# A nanobody against a bacterial plasmid stabilization protein

Target, a plasmid stabilization system protein: MNIKLITTIEYNQTFSRAYKKLSLKEKILAEKREKIFRQNAFDPKLKTHKLKGKLKDYWLFSITYSHRILFKFTIKGKVLFYDIGDHDIYQ

Starting nanobody, numbered sequentially along its chain: QVQLQESGGGLVQSGGSLRLSCAASRNISRFLELGWYRQAPGNQRELVASIDMAGITKYVDSVKGRFTISRDIAENTVYLQMNSLNPEDTAVYYCKGLLLRRNSGYDYWGKGTQVTVSS

This is the structural model for those sequences.
Amino acid sequence: MNIKLITTIEYNQTFSRAYKKLSLKEKILAEKREKIFRQNAFDPKLKTHKLKGKLKDYWLFSITYSHRILFKFTIKGKVLFYDIGDHDIYQ
Amino acid sequence: QVQLQESGGGLVQSGGSLRLSCAASRNISRFLELGWYRQAPGNQRELVASIDMAGITKYVDSVKGRFTISRDIAENTVYLQMNSLNPEDTAVYYCKGLLLRRNSGYDYWGKGTQVTVSS
């Protein structure tokens, strides 16, 4: 079974701002899940999935049952994190 | 709620310039894509320029080198600088924003601003 290794993660400004607003507990969880993501972006714990329709090419993976990271694969081994937050953060 | 409002349209002579603004009622940093579309009488609405969250821009060929899209997140505003205007640029210009809501994309549109280029 092939593992999807991530060599580089780039962070959009929106992600960085949202990350700063997370609680300490949420930051610790996000960093733990990012470490898992770097080892295998498709690790079952992350529930990584691709979006459809207008949002094709965007992906989500879970930090907690409610918080997710929005990202894209850009080129070989690289991803760009766009945003982090609750299911309804775009209200 | 999110509302988009265009301004800066008007009448301009051929060869002139205009700067369109699209003010958002709330934080635009969460839009996955922001863009300008235009519609001339008898035509379909067409993309003019867009900018995504990463700052990557796209332009329709007819405006490349003449129009520049930009955004100012602190001001919650998207701009379209329009130079070297010609009568074929005459249209209603609309601002559009794309947001993720749950697992679906939602488009938000402004009311439009008229640009008229006289010969």

The site combined a helix bearing Thr14, strands bearing Leu60, Arg68, Leu70, Tyr82 and Asp83, and loops bearing Lys54, Leu55, Tyr58 and Tyr90. The binder's Leu32, Leu98 and Leu100 gathered around target Leu55, and Met53 lay against Thr14 and Tyr82. Its Arg30, Arg102 and Asp107 formed salt bridges with target Asp83, Asp88 and Lys54, respectively.

All structures and outcomes here were computed, so they are plausible predictions that no measurement has checked. Each step was made on the current lead and compared with it.

## R30H, L100Y and R102L

This variant was predicted to bind more weakly than the starting design, which remained the lead. Arg30 in CDR1 and Arg102 in CDR3 had paired with target aspartates, while Leu100 touched Leu55, Leu70 and Tyr90. No reliable pose emerged. Removing two salt bridges may have hurt, but the substitutions could not be separated.

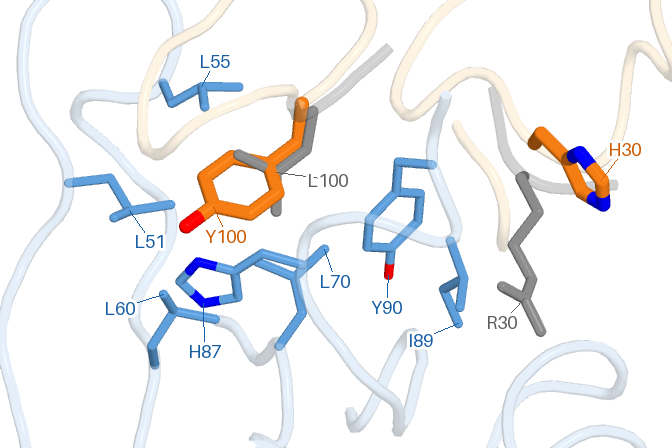
L100Y and R30H near target Leu55, Leu70 and Tyr90, with old side chains gray, new ones orange and target residues blue. Throughout, dashed lines are the polar contacts of just the one model drawn; the text follows the consensus of the predictions, so the two can differ.

## A54D and R102S

The pair was superior by the score and became the current lead. In CDR2, Ala54 had only grazed target Tyr82, whereas aspartate packed against it and formed a hydrogen bond. Ser102 gave up the salt bridge to Asp88, and contact with target Tyr90 passed from Leu100 to Arg101. That bridge therefore seemed dispensable, although neither substitution could be credited alone.

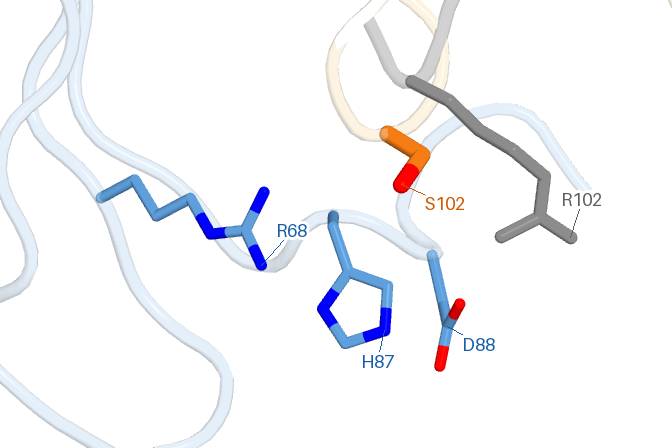
R102S beside target Arg68, His87 and Asp88.

## L100P

Proline at this CDR3 position was predicted to bind more weakly and was dropped. It traded leucine's contact with target Leu55 for one with Tyr90, and binder Leu32 lost Leu70. Asn103 gained contacts with target His49, Leu51 and Lys52, suggesting that proline's constrained backbone reshaped the loop at the expense of hydrophobic packing.

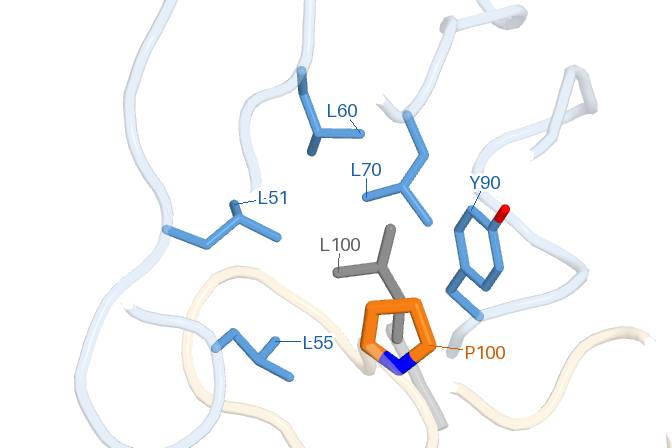
L100P among target Leu55, Leu70 and Tyr90.

## L32W, L99K and R101W

These substitutions were far inferior by the score. Leu32 in CDR1 had nestled against target Leu55, Tyr58 and Leu70, while Leu99 and Arg101 in CDR3 touched Tyr90. The variant could not be placed with confidence. Two bulky tryptophans and a lysine may have been hard to accommodate on this nonpolar surface.

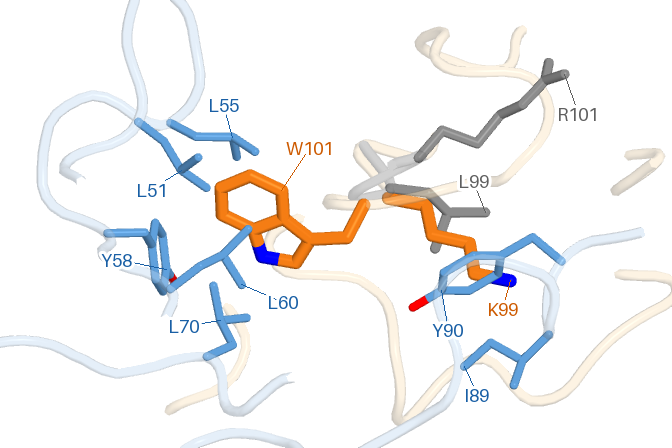
R101W and L99K laid onto the earlier design's pose, near target Leu55, Ile89 and Tyr90.

## R26D, S102T and N103H

The model predicted much weaker binding for this combination. Arg26 in CDR1 had hydrogen-bonded to the backbone of target Gln91, and Asn103 to Arg68, while Ser102 made only glancing contact. Either hydrogen bond might have been lost, but without a credible pose the cause stayed open.

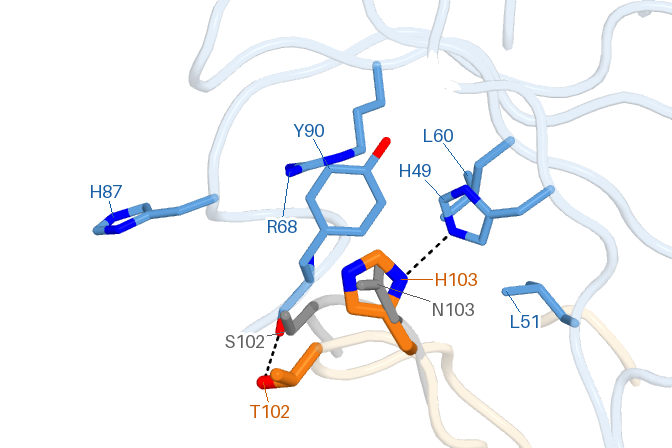
N103H and S102T near target His49, Arg68 and His87.

## L32T, L100F and S104D

By the score, this variant was inferior. Phe100 extended leucine's packing from target Leu55 to Leu60 and Leu70, but the shorter, more polar Thr32 no longer reached Leu70. Asp104 stayed peripheral, and Ser29 gained a hydrogen bond to target Arg17. The added contacts did not yield a better design, and no single substitution could be blamed.

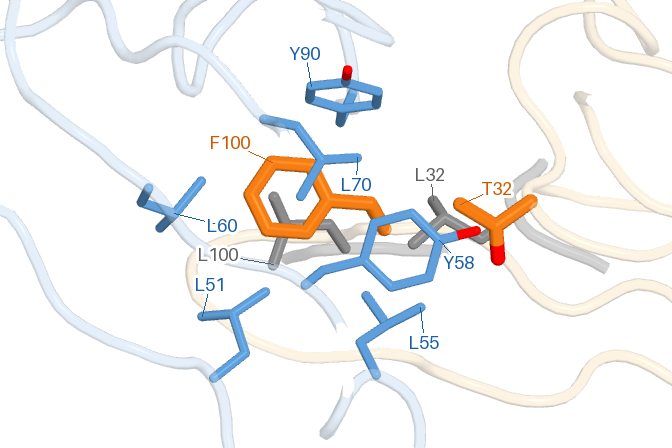
L100F and L32T around target Leu55, Tyr58, Leu60 and Leu70.

## L32I, S102I and N103W

Predicted binding was far weaker with these three, and no dependable pose was found. Leu32 had covered the target's hydrophobic patch, Ser102 had brushed Arg68 and His87, and Asn103 had hydrogen-bonded to Arg68. Large nonpolar side chains at 102 and 103 may have suited that polar neighborhood poorly.

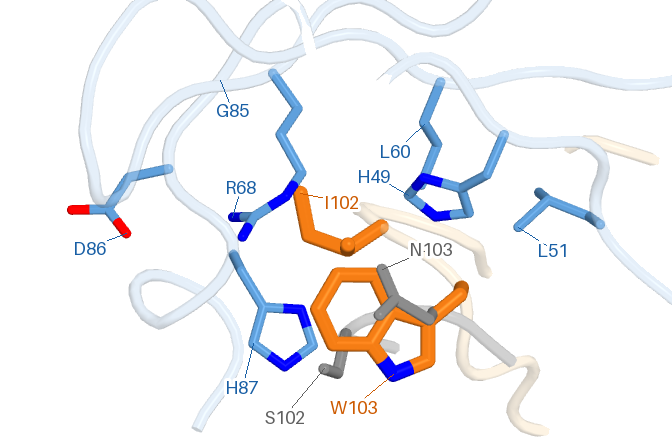
N103W and S102I near target His49, Arg68 and His87.

## N103D

This substitution was predicted to bind more tightly and joined the current lead. Asparagine's hydrogen bond to target Arg68 became a salt bridge, and the aspartate also hydrogen-bonded to His49 and packed against Leu51. Because the two side chains are nearly the same size and nothing else was substituted, charge complementarity was the likely explanation.

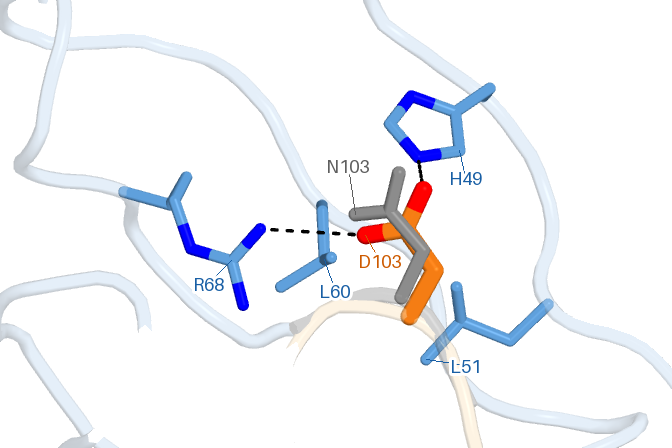
N103D with target His49, Leu51 and Arg68.

## L32I and D54Y

The resulting design was far inferior by the score. Ile32 kept leucine's partners. Tyr54 exchanged aspartate's hydrogen bond to target Tyr82 for bonds to the backbone of Glu10, Asn12 and Phe81, with extensive packing around them. Binder Asp52 took over the bond to Tyr82 and Asp103 reached Leu60, while Arg30 lost its bond to the backbone of target Ile84. This larger set of contacts did not readily explain the decline.

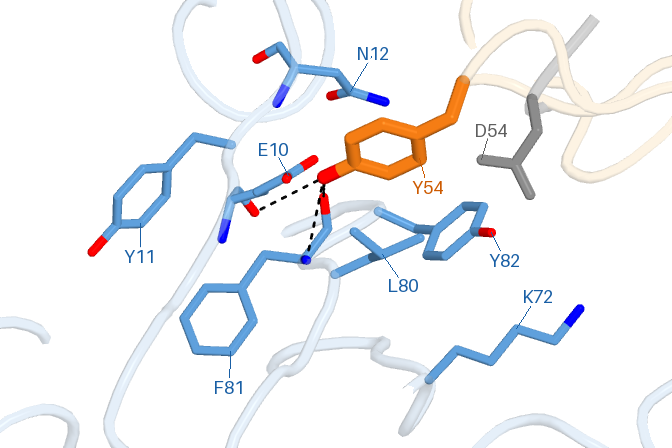
D54Y among target Glu10, Asn12, Phe81 and Tyr82.

## Y108F

Predicted binding was essentially unchanged, and the lead was kept. Neither residue at this CDR3 position made lasting contact with the target, so the tyrosine hydroxyl probably contributed little.

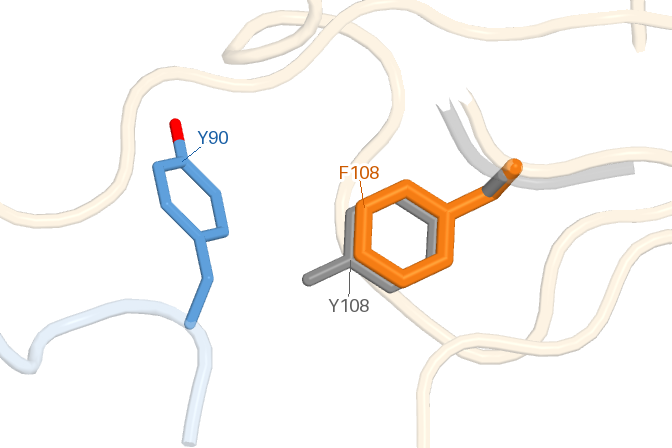
Y108F with target Tyr90.

## S29N, L98H and G105M

This set was predicted to bind much more weakly. Ser29 in CDR1 had hydrogen-bonded to Thr14 and Arg17 on the target helix. In CDR3, Leu98 had rested on target Lys54 and Leu55, with Gly105 skimming Leu55. No trustworthy pose remained. Added polarity at 98 or added bulk at 29 or 105 could have been responsible.

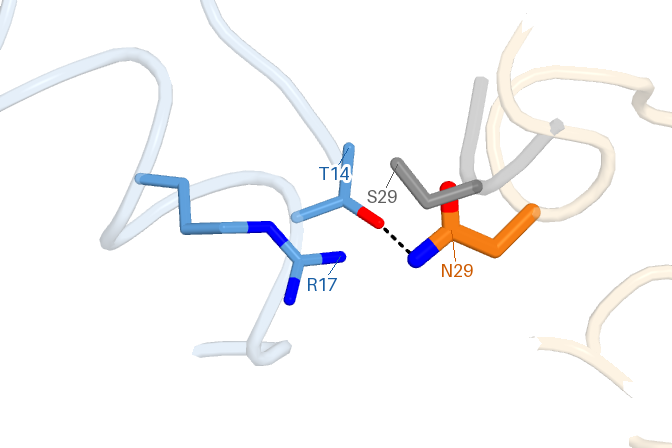
S29N beside target Thr14 and Arg17.

## G105S and Y108R

The pair was about level with the lead by the score and was not adopted. Ser105 packed against target Leu55, which glycine had scarcely reached, and Arg108, like tyrosine, found no steady partner. There appeared to be room for a small side chain at 105, without evident benefit.

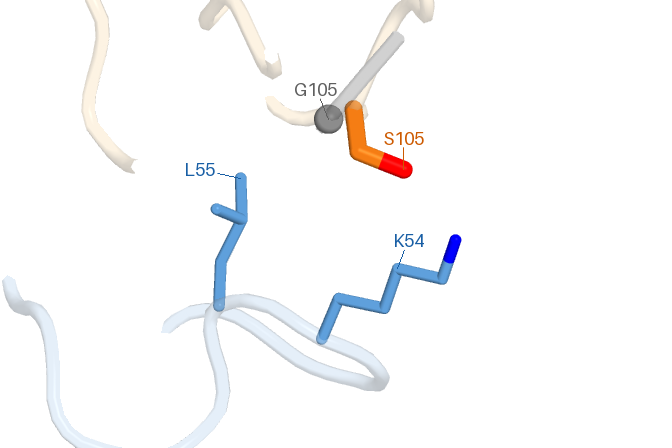
G105S next to target Lys54 and Leu55.

## S29T

Threonine left predicted binding about the same, so serine stayed. The backbone hydrogen bond to target Thr14 survived, the other bonds to Thr14 and Arg17 disappeared, and binder Leu100 gained contact with Tyr90. The serine's extra bonds were perhaps minor, or their loss was offset.

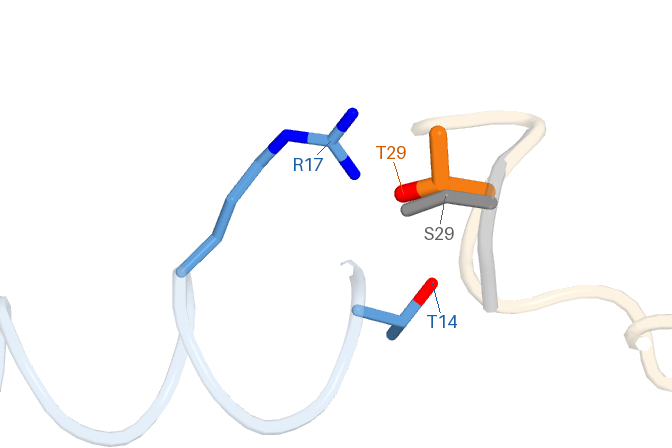
S29T facing target Thr14 and Arg17.

## E33D, S102G and Y106V

Together these were superior by the score and became the current lead. Position 33 in CDR1 and position 106 in CDR3 had no steady target contact before or after. Gly102 kept serine's backbone hydrogen bond to target Arg68 but lost the one to the His87 backbone. The contacts did not account for the gain, which may have arisen from loop conformation.

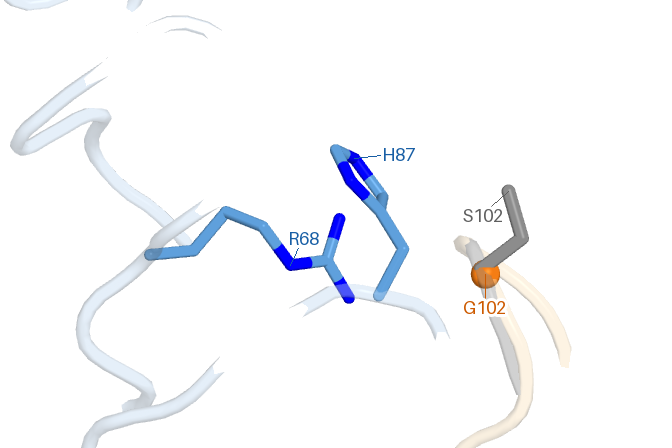
S102G beside target Arg68 and His87.

## S104E

Glutamate made no appreciable difference to predicted binding and was not retained. Like serine, it only skirted target Leu55, so its charge had no evident partner. Elsewhere, binder Arg26 lost its hydrogen bond to the Gln91 backbone, suggesting that this bond was not essential.

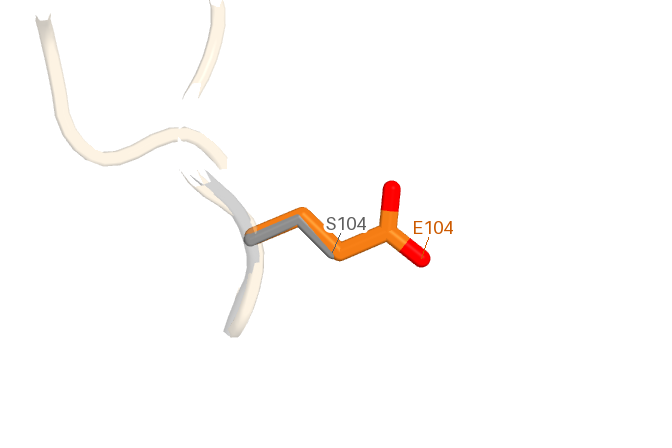
S104E, with no target residue close enough to be drawn.

## L32I and R101L

This variant was comparable by the score, and the lead stood. Ile32 again preserved packing on target Leu55, Tyr58 and Leu70. Leu101 settled against Tyr90, whereas arginine had by then only brushed Gln91. The tolerance of isoleucine here suggested that the earlier declines involving L32I owed more to its companion substitutions.

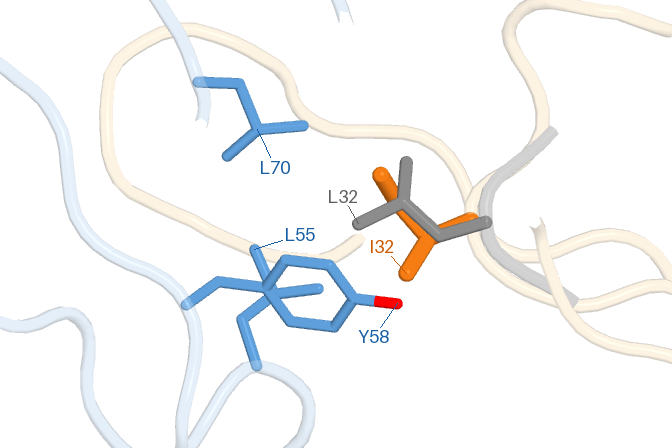
L32I against target Leu55, Tyr58 and Leu70.

## S104R

Arginine was predicted to bind about as tightly as serine and was not kept. It too made only marginal contact with target Leu55. With either charge tolerated, this CDR3 position probably faced mostly solvent.

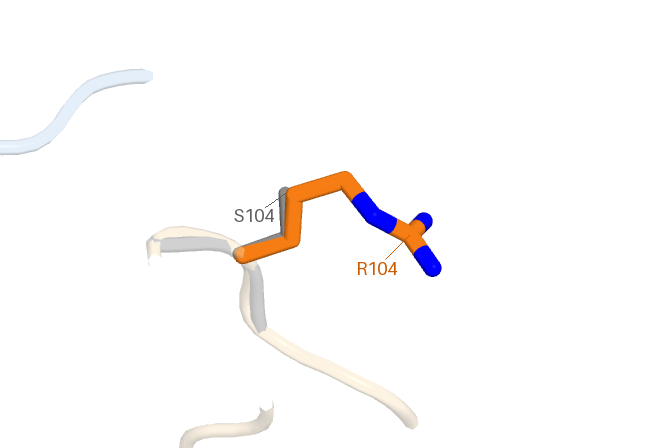
S104R, with no target residue near enough to be shown.

## The final design

The best design came from the E33D, S102G and Y106V step, and differed from the start by E33D, A54D, R102G, N103D and Y106V. It was predicted to bind far more tightly than the start, with moderate confidence in the modelled interface.

Final sequence: QVQLQESGGGLVQSGGSLRLSCAASRNISRFLDLGWYRQAPGNQRELVASIDMDGITKYVDSVKGRFTISRDIAENTVYLQMNSLNPEDTAVYYCKGLLLRGDSGVDYWGKGTQVTVSS

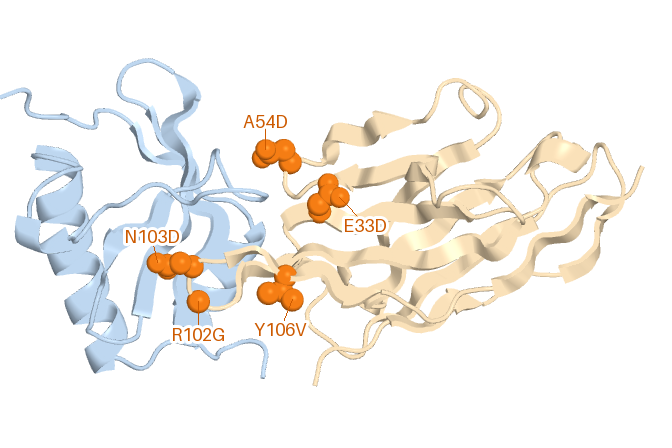
The final complex, with the target pale blue, the binder pale orange and side chains that differ from the start as orange spheres.

## What the target wants from a binder

The predictions favored aliphatic side chains over the target's hydrophobic patch: leucine or isoleucine at binder position 32 against Leu55, Tyr58 and Leu70, supported by Leu98 and Leu100. Around this core, the best design paired binder Arg30 with target Asp83, Asp107 with Lys54, and Asp103 with Arg68 and His49. Aspartate at 103 was the only improvement traced to a single substitution.

The favored designs also kept Ser29 near target Thr14, Met53 and Asp54 against target Tyr82, and a small residue at 102. Binder positions 104 and 108 tolerated varied chemistry with no predicted gain.

The predictions argued against proline at 100 and, less certainly because they came in combinations, against bulky aromatics at 32, 54, 100, 101 and 103 or histidine in place of Arg30 or Leu98. Matching size and charge to the site appeared to count for more than adding contacts.